# A two-helix minibinder for an Acidilobus PadR-like transcriptional regulator

Target sequence, possibly a single domain of the protein: MLDMKGGLLRGLATFMILAELAERPKCGYEIGKDISQKVGGKLPPGYVYVMLSMLEKKGLVESSPIGERKKEYRITEKGIDFLIEHEQHIDKVIALLREVEGVARSLRYSRLQKSGGLREGEPSQS

Starting binder sequence: SKKEILIKILTILISGFTTTDKLLEKIENGDGDDDEEIAEKAHTTFITALKKASKLVDEYEEEQ

Here is the predicted structure of the unmutated complex.
């Protein structure tokens, strides 16, 4: 689990909310529940509703009443465009981070090989 | 150099993600005056960092 997950998971909330709504329209409770199930933890309910309000102001989602004081949210065309556009930025960054992890793993492994090796008959040098 | 570009990318991501996390933590703790404004700033900060990093990844891939 990434410990940068606090900032990364919270920063990704926009994308996760839009992705959930791209599947089908949902109320705020469903959005929070479905995201929490996917990430293995619970998102604060107020956080989801604040993010939905912000996304609606930006035109990325829209809402309609489905009962007393209950709203159904849906992704807009602008929201779909936003998701598609920024998915590639996420992919590029993830690919680079995976490359860095691979290099670090290789260097750690190489150091362990050198540290564990004995140099019989070789004096230390300056 | 490729190493310098990589360090710049990582610095941008760490700084942007850390700022985003602190802003959104204010919403959870109730420390902010306007949660929606804080959410907007956090969203913009994260997207800006992501876009800047993404562009630098292109430069990183082109570097010798």
């Amino acid at each position: 689990m990434l410990d940068m997950k606090g900032g990364l998971l919270r920063g990704l909330a926009t994308f996760m909310i839009l992705a959930e709504l791209a599947e089908r329209p949902k109320c705020g409770y469903e959005i929070g529940k479905d995201i929490s199930q996917k990430v293995g933890g619970k998102l604060p309910p107020g956080y989801v509703y604040v993010m939905l309000s912000m996304l609606e102001k930006k035109g990325l989602v829209e809402s309609s009443p489905i009962g007393e004081r209950k709203k159904e949210y849906r992704i807009t065309e602008k929201g779909i465009d936003f998701l598609i556009e920024h998915e590639q930025h996420i992919d590029k960054v993830i690919a680079l981070l995976r490359e860095v992890e691979g290099v670090a793993r290789s260097l750690r492994y190489s150091r362990l090989q050198k540290s564990g090796g004995l140099r019989e008959g070789e004096p230390s040098q300056s | 150099s490729k190493k310098e570009i990589l360090i710049k990318i990582l610095t941008i991501l760490i700084s942007g993600f850390t700022t985003t996390d602190k802003l959104l933590e204010k919403i959870e703790n109730g420390d902010g005056d306007d949660d929606e404004e804080i959410a907007e700033k956090a969203h913009t900060t994260f997207i800006t960092a992501l876009k800047k990093a993404s562009k630098l990844v292109d430069e990183y891939e082109e570097e010798q």

The site on this PadR-like regulator is mostly helical. One side includes target Arg10, Tyr47, Met54 and Lys58. The middle holds target Leu8, Leu12, Phe15 and Phe82, and the other side follows a helix from target His86 to Val100. The 64-residue binder lays both of its helices across this surface.

All structures here are computed, and each gain, loss or retention of binding is a prediction with no measurement behind it. Mutations are always in the binder, and each mutant is compared with the parent sequence, meaning the best design so far.

## The target's Leu96 helix and aromatic patch

Leu6Tyr + Asp58Tyr is predicted to be damaging and is dropped. In the parent sequence, binder Leu6 rests against target Leu96 and Val100, while binder Asp58 forms a salt bridge with target Lys92. The mutant cannot be placed reliably on the target, so its contacts are unknown. Crowding by the larger ring and loss of the charge pair are both plausible, but neither mutation can be singled out.

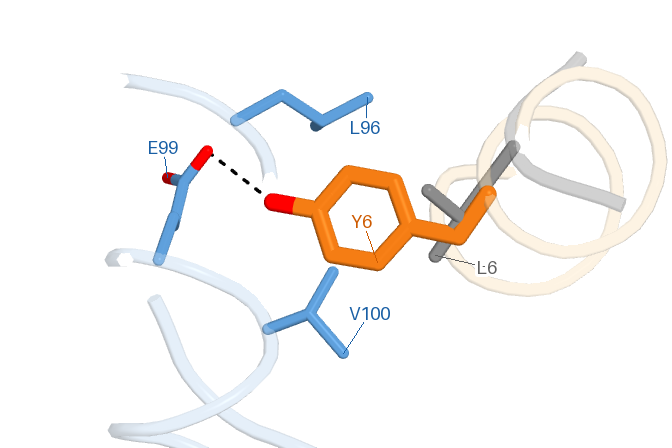
Leu6Tyr, with the old side chain in gray, the new one in orange and target Leu96, Glu99 and Val100 in blue. Dashes in these pictures mark polar contacts in a single prediction; some don't hold up in repeat predictions, and the text doesn't count them.

The predicted effect of Leu50Ile is positive. Leucine at this position on binder helix 2 touches target Phe15, His89, Ile90 and Val93. Isoleucine gives up Phe15 and keeps the rest, and binder Leu13 now reaches target Leu97. The two side chains are equal in size and differ in where they branch, so the gain probably reflects a better fit of shape. Ile50 joins the parent sequence.

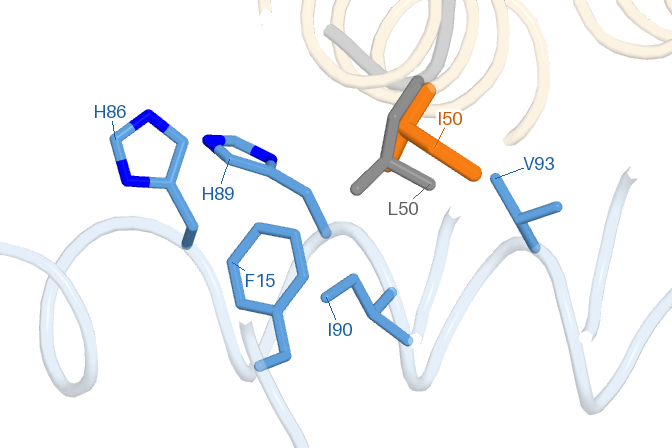
Leu50Ile among target Phe15, His86, His89, Ile90 and Val93.

Asp21Asn + Ile47Phe is predicted to be advantageous, and both mutations are carried forward. On helix 1, binder Asp21 touches target Gly7 and pairs with Arg10, but also lies near the like charge of target Asp3. Neutral asparagine loses both attraction and repulsion, and only grazes Gly7 and Arg10. On helix 2, binder Phe47 keeps the isoleucine's contacts with target Phe15, Phe82 and His86 and adds Leu12. A ring seems suited to this aromatic patch, although this mutant alone cannot divide the credit.

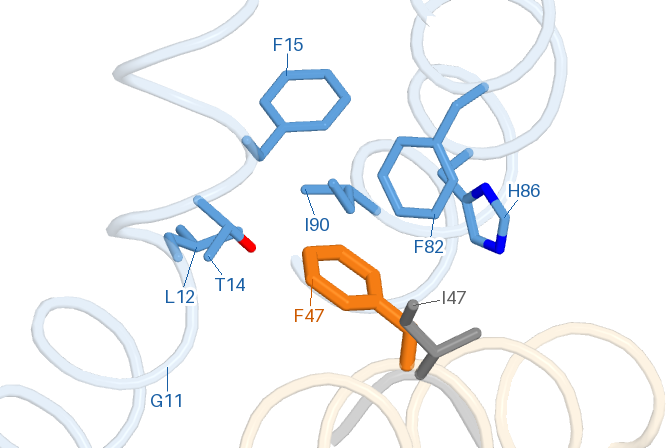
Ile47Phe with target residues including Leu12, Phe15, Phe82 and His86.

## Around target Arg10 and Lys58

Glu25Arg is predicted to be tolerated, with no gain that would change the parent sequence. Binder Glu25, on helix 1, only brushes target Arg10 and Tyr47. Arginine puts a positive charge near Arg10, perhaps at little cost because both side chains are flexible. Elsewhere, binder Leu13 and Asn21 pick up target Leu97 and Gly7, respectively, while binder His43 loses its packing against target Thr14.

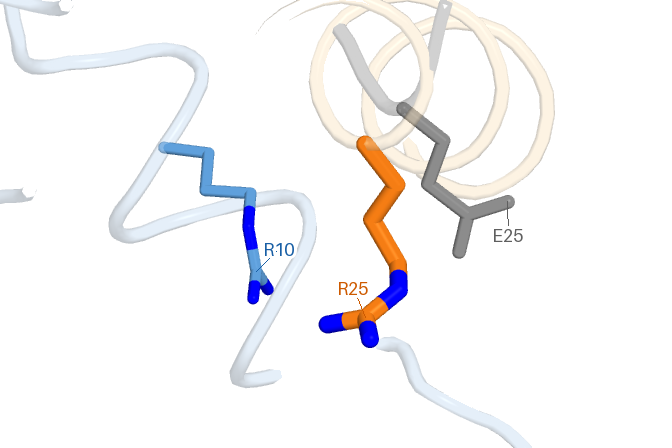
Glu25Arg next to target Arg10.

For Glu40Gln, the predicted effect is neutral, and glutamate stays. Binder Glu40, on helix 2, lies against target Met54 and forms a salt bridge with Lys58. Glutamine hardly reaches either, and binder His43 again loosens from target Thr14. The salt bridge therefore appears to contribute little, as is common where water competes for charged groups.

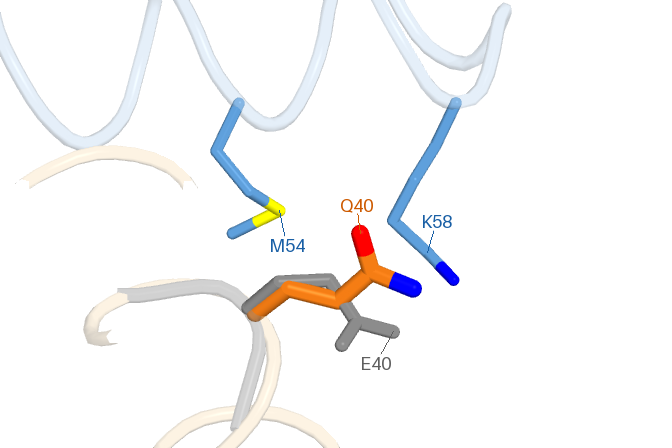
Glu40Gln beside target Met54 and Lys58.

Phe17Leu + Leu24Met has a negative predicted effect and is set aside. Both positions are on helix 1. Binder Phe17 contacts target Met4 and Leu8, whereas leucine contacts Gly7 and Leu8. Binder Met24 retains the leucine's packing with target Arg10 and Tyr47, along with the backbone hydrogen bond to Tyr47, and adds Met51. Binder Asn21 also meets target Gly7, and binder Glu61 approaches the like charge of target Glu99. Losing the ring against Met4 may outweigh the new contacts, but the two mutations are not separated.

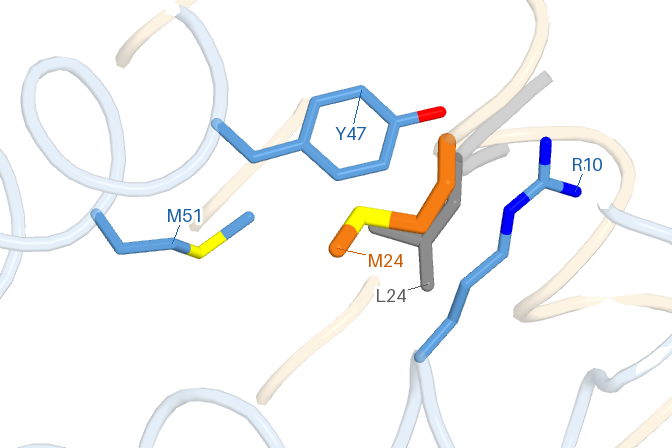
Leu24Met with target Arg10, Tyr47 and Met51.

## The target helix from His89 to Val100

Ser54Gln is predicted to be strongly damaging, so serine is retained. Binder Ser54, on helix 2, sits against target His89 and hydrogen bonds to it. Glutamine still touches the histidine but loses the bond, and binder Val57 comes away from target Leu96. The longer side chain probably cannot place its polar group in so short a gap, and may disturb the next helical turn.

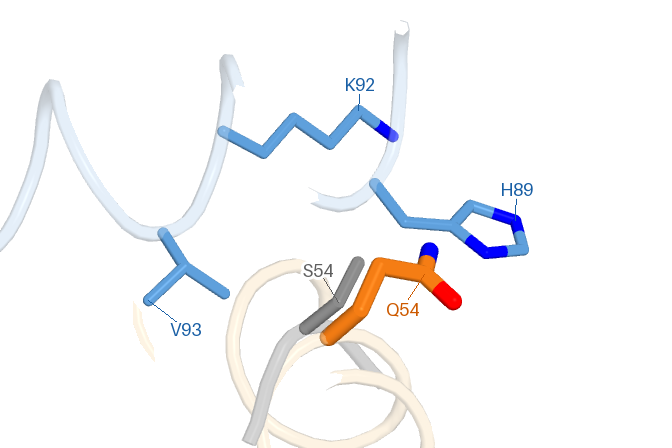
Ser54Gln near target His89, Lys92 and Val93.

With Leu13Pro, the predicted effect is negative and the parent sequence stands. Binder Leu13 touches target Val93, while proline makes no lasting contact. Binder Phe17 and Tyr60 also lose target Met4 and Leu96, respectively, although binder Leu10 gains target Val100 and binder Lys51 gains target His86. Proline lacks the backbone NH that a helix uses for hydrogen bonding, so it may distort helix 1 as well as remove a hydrophobic contact.

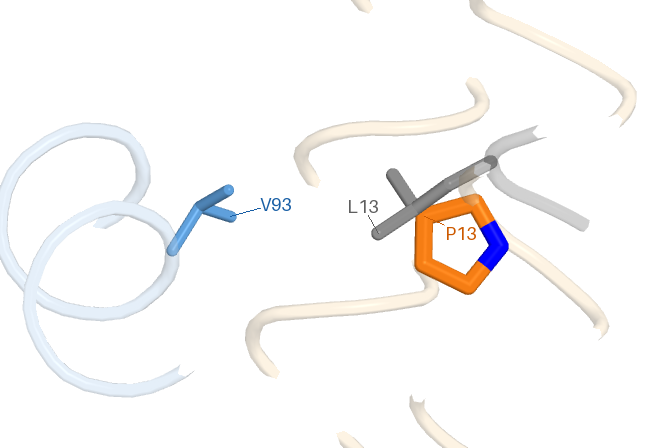
Leu13Pro opposite target Val93.

Glu61Arg is predicted to be advantageous. Binder Glu61, near the end of helix 2, has no stable partner in the parent sequence. Arginine forms a salt bridge with target Glu99, and binder Glu40 gains packing against target Lys58. The likely benefit is a long, positive side chain where the target presents an acid. Arg61 is carried forward.

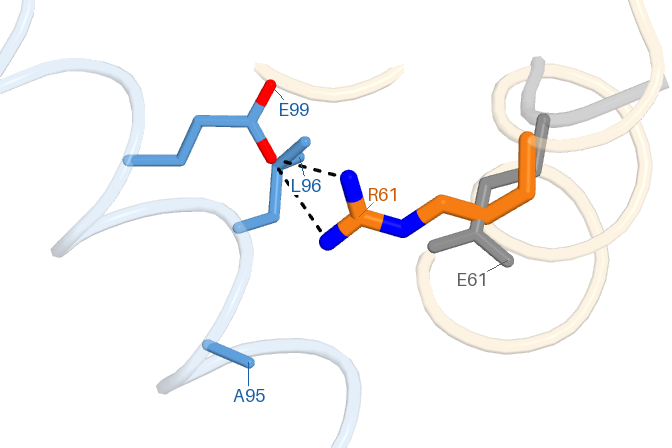
Glu61Arg with target Ala95, Leu96 and Glu99.

## The target's N-terminus and hydrophobic surfaces

The predicted effect of Ile14Thr is neutral, and it is not adopted. Binder Ile14, on helix 1, lies against target Met1, Leu2 and Met4. The smaller, more polar threonine keeps only a glancing contact with Met4. Chain ends are often mobile, which could explain why this packing seems dispensable.

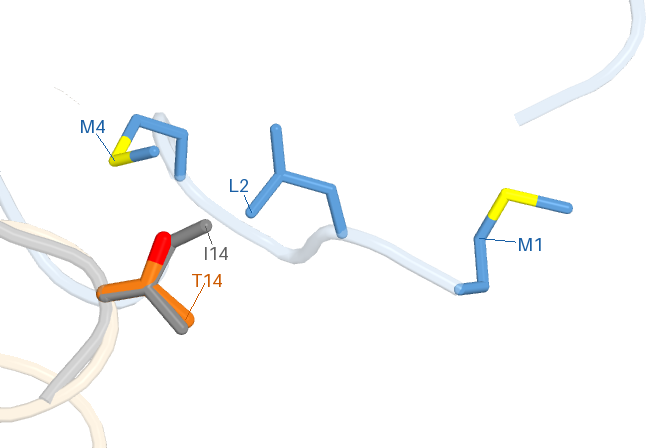
Ile14Thr beside target Met1, Leu2 and Met4.

Phe47Ile, a return to the starting residue, is predicted to be damaging. Isoleucine keeps target Phe15, Phe82 and His86 but no longer reaches Leu12. Binder Glu40 loses target Met54, and new contacts from binder Asn21, Phe46 and Lys51 do not make up the difference. Because binder Asn21 is unchanged, this mutant isolates position 47 and supports the ring as a source of the earlier paired gain. Phe47 remains.

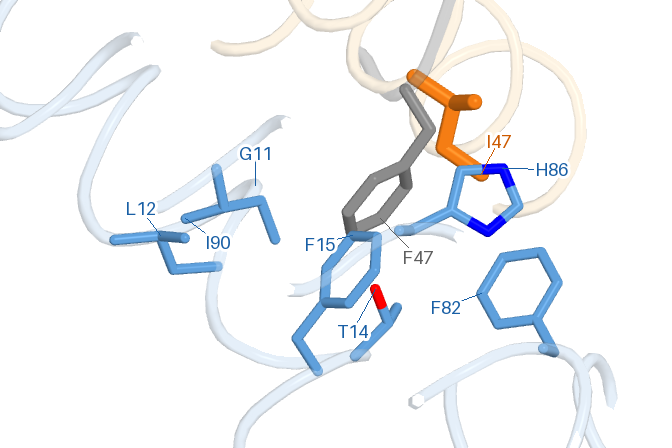
Phe47Ile among target residues including Leu12, Phe15, Phe82 and His86.

Tyr60Ile has a negative predicted effect, so tyrosine is kept. Binder Tyr60, late in helix 2, leans on target Leu96. Isoleucine finds no consistent partner, and binder Glu40 loses its packing with target Lys58. The shorter, branched side chain presumably cannot span the distance that the ring covers.

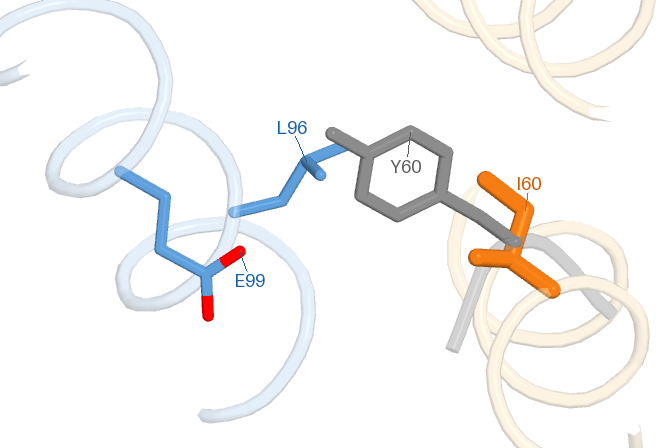
Tyr60Ile near target Leu96 and Glu99.

## The Arg10 and Leu96 sides of the site

Asn21Asp + Glu25Arg is predicted to be tolerated, leaving the parent sequence as it is. Both original side chains make only marginal contact. Binder Asp21 restores packing with target Gly7 and the salt bridge to Arg10, while binder Arg25 brings a like charge toward that same arginine. The effects could cancel, but Glu25Arg is neutral alone, so it is simpler to infer that neither matters much.

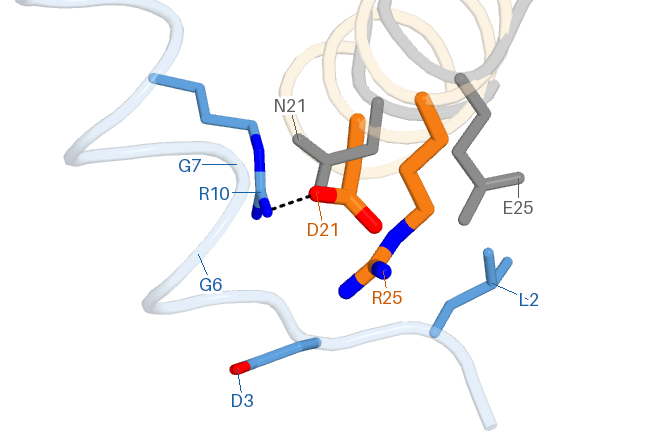
Asn21Asp + Glu25Arg with target Leu2, Asp3, Gly6, Gly7 and Arg10.

For Val57Lys, the predicted effect is strongly negative, and the mutation is discarded. Binder Val57, on helix 2, contacts target Leu96. Lysine touches both Leu96 and Lys92 of the target, but binder Tyr60 loses Leu96 and binder Arg61 loses its salt bridge to target Glu99. A long, positive side chain probably fits poorly between a leucine and another lysine, and seems to disrupt its neighbours' contacts.

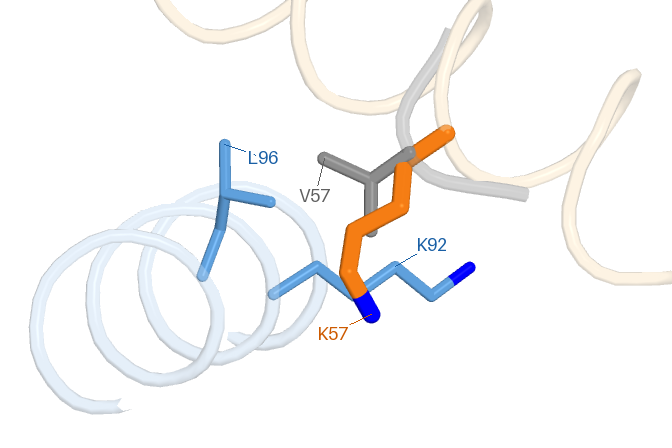
Val57Lys against target Lys92 and Leu96.

Leu13Phe is predicted to be damaging, and leucine stays. Binder Leu13 meets target Val93 and Leu97. Phenylalanine keeps both and adds target Leu8, but binder Ile50 loses Val93. The ring may crowd the space where both binder helices meet the target. Together with the proline result, this suggests a need for a medium-sized, helix-compatible hydrophobic residue.

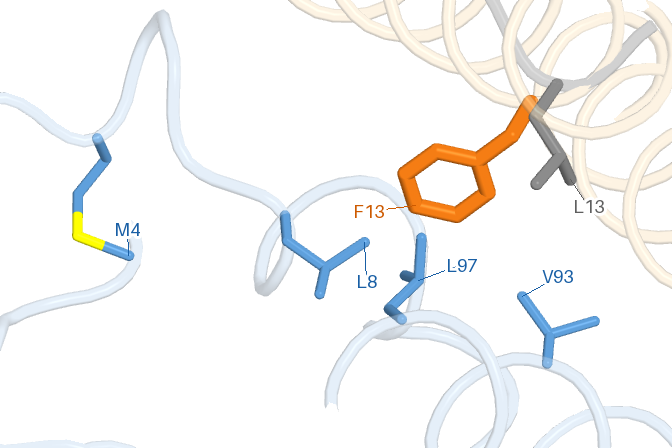
Leu13Phe among target Met4, Leu8, Val93 and Leu97.

## The charged rim

The predicted effect of Asn21Asp + Thr44Asp is neutral, and neither mutation is kept. Binder Asn21 and Thr44 scarcely touch the target. Binder Asp21 packs and pairs with target Arg10, though close to the negative Asp3, and binder Asp44 on helix 2 pairs with target Lys58. Binder Glu40 meanwhile loses packing with that lysine. Repulsion, competition for Lys58 and the cost of shedding water may offset the new salt bridges.

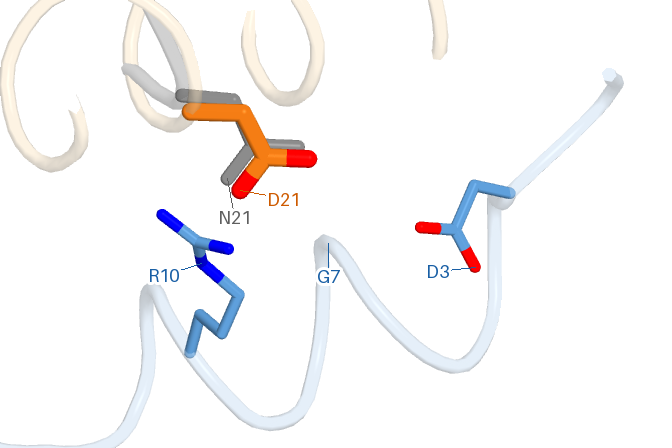
Asn21Asp with target Asp3, Gly7 and Arg10.

Glu28Met is predicted to be tolerated and does not displace the parent sequence. Binder Glu28, on helix 1, forms a salt bridge with target Arg10 and touches Tyr47. Methionine instead lies against target Arg10, Pro44 and Tyr47. Binder Glu25 takes over the pairing with Arg10, and binder Asn21 meets target Gly7. This exchange of partners may be why the charge is not missed.

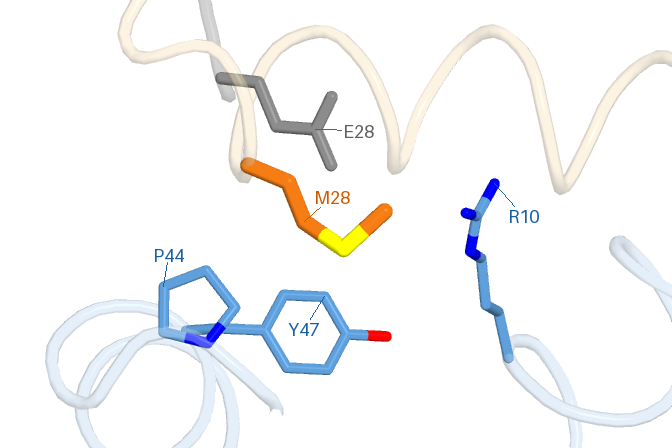
Glu28Met beside target Arg10, Pro44 and Tyr47.

Ile14Thr + Asn21Asp has a neutral predicted effect, so the parent sequence is unchanged. Binder Thr14 gives up the isoleucine's contacts with target Met1 and Leu2 and only skims Met4. Binder Asp21 replaces the asparagine's faint contact with packing and a salt bridge to target Arg10. Since Ile14Thr is also neutral alone, the restored bridge again appears to add little.

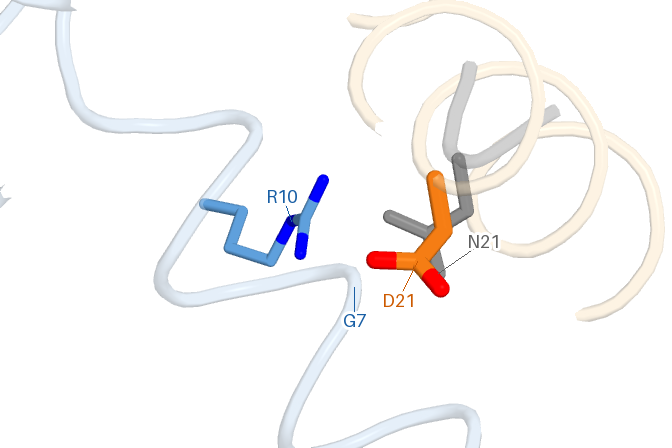
Asn21Asp near target Gly7 and Arg10.

## The whole interface

The best design is Asp21Asn + Ile47Phe + Leu50Ile + Glu61Arg. Relative to the starting binder, the combined predicted effect is strongly positive, and the interface is modelled with confidence.

Final binder sequence: SKKEILIKILTILISGFTTTNKLLEKIENGDGDDDEEIAEKAHTTFFTAIKKASKLVDEYREEQ

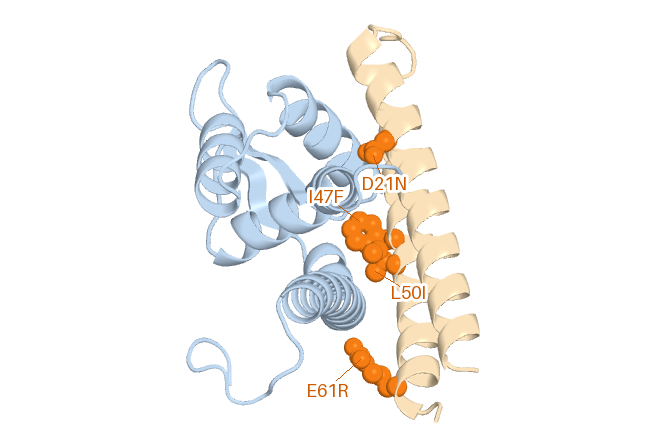
The final complex, with the target in pale blue, the binder in pale orange and the side chains that differ from the start as orange spheres.

The predictions favor a binder whose second helix fits closely along the target from the aromatic patch to Glu99. On the binder, that means phenylalanine at 47 for target Leu12, Phe15, Phe82 and His86, isoleucine at 50 for target Ile90 and Val93, and a small hydrogen-bonding serine at 54 for target His89. A compact valine at 57 and a tyrosine ring at 60 cover target Leu96, while arginine at 61 pairs with target Glu99. On binder helix 1, Leu13 is preferred, as are Phe17 and Leu24, which are tested only as a pair. Binder His43 and Phe46 also sit in the modelled interface, but their preferences are untested.

The predictions are largely indifferent to the mutations tried at binder positions 14, 21, 25, 28, 40 and 44, and extra salt bridges to target Arg10 or Lys58 bring no clear gain. They argue against proline or phenylalanine at 13, against replacing the rings at 47 and 60 with isoleucine, and most strongly against the longer glutamine at 54 or the charged lysine at 57.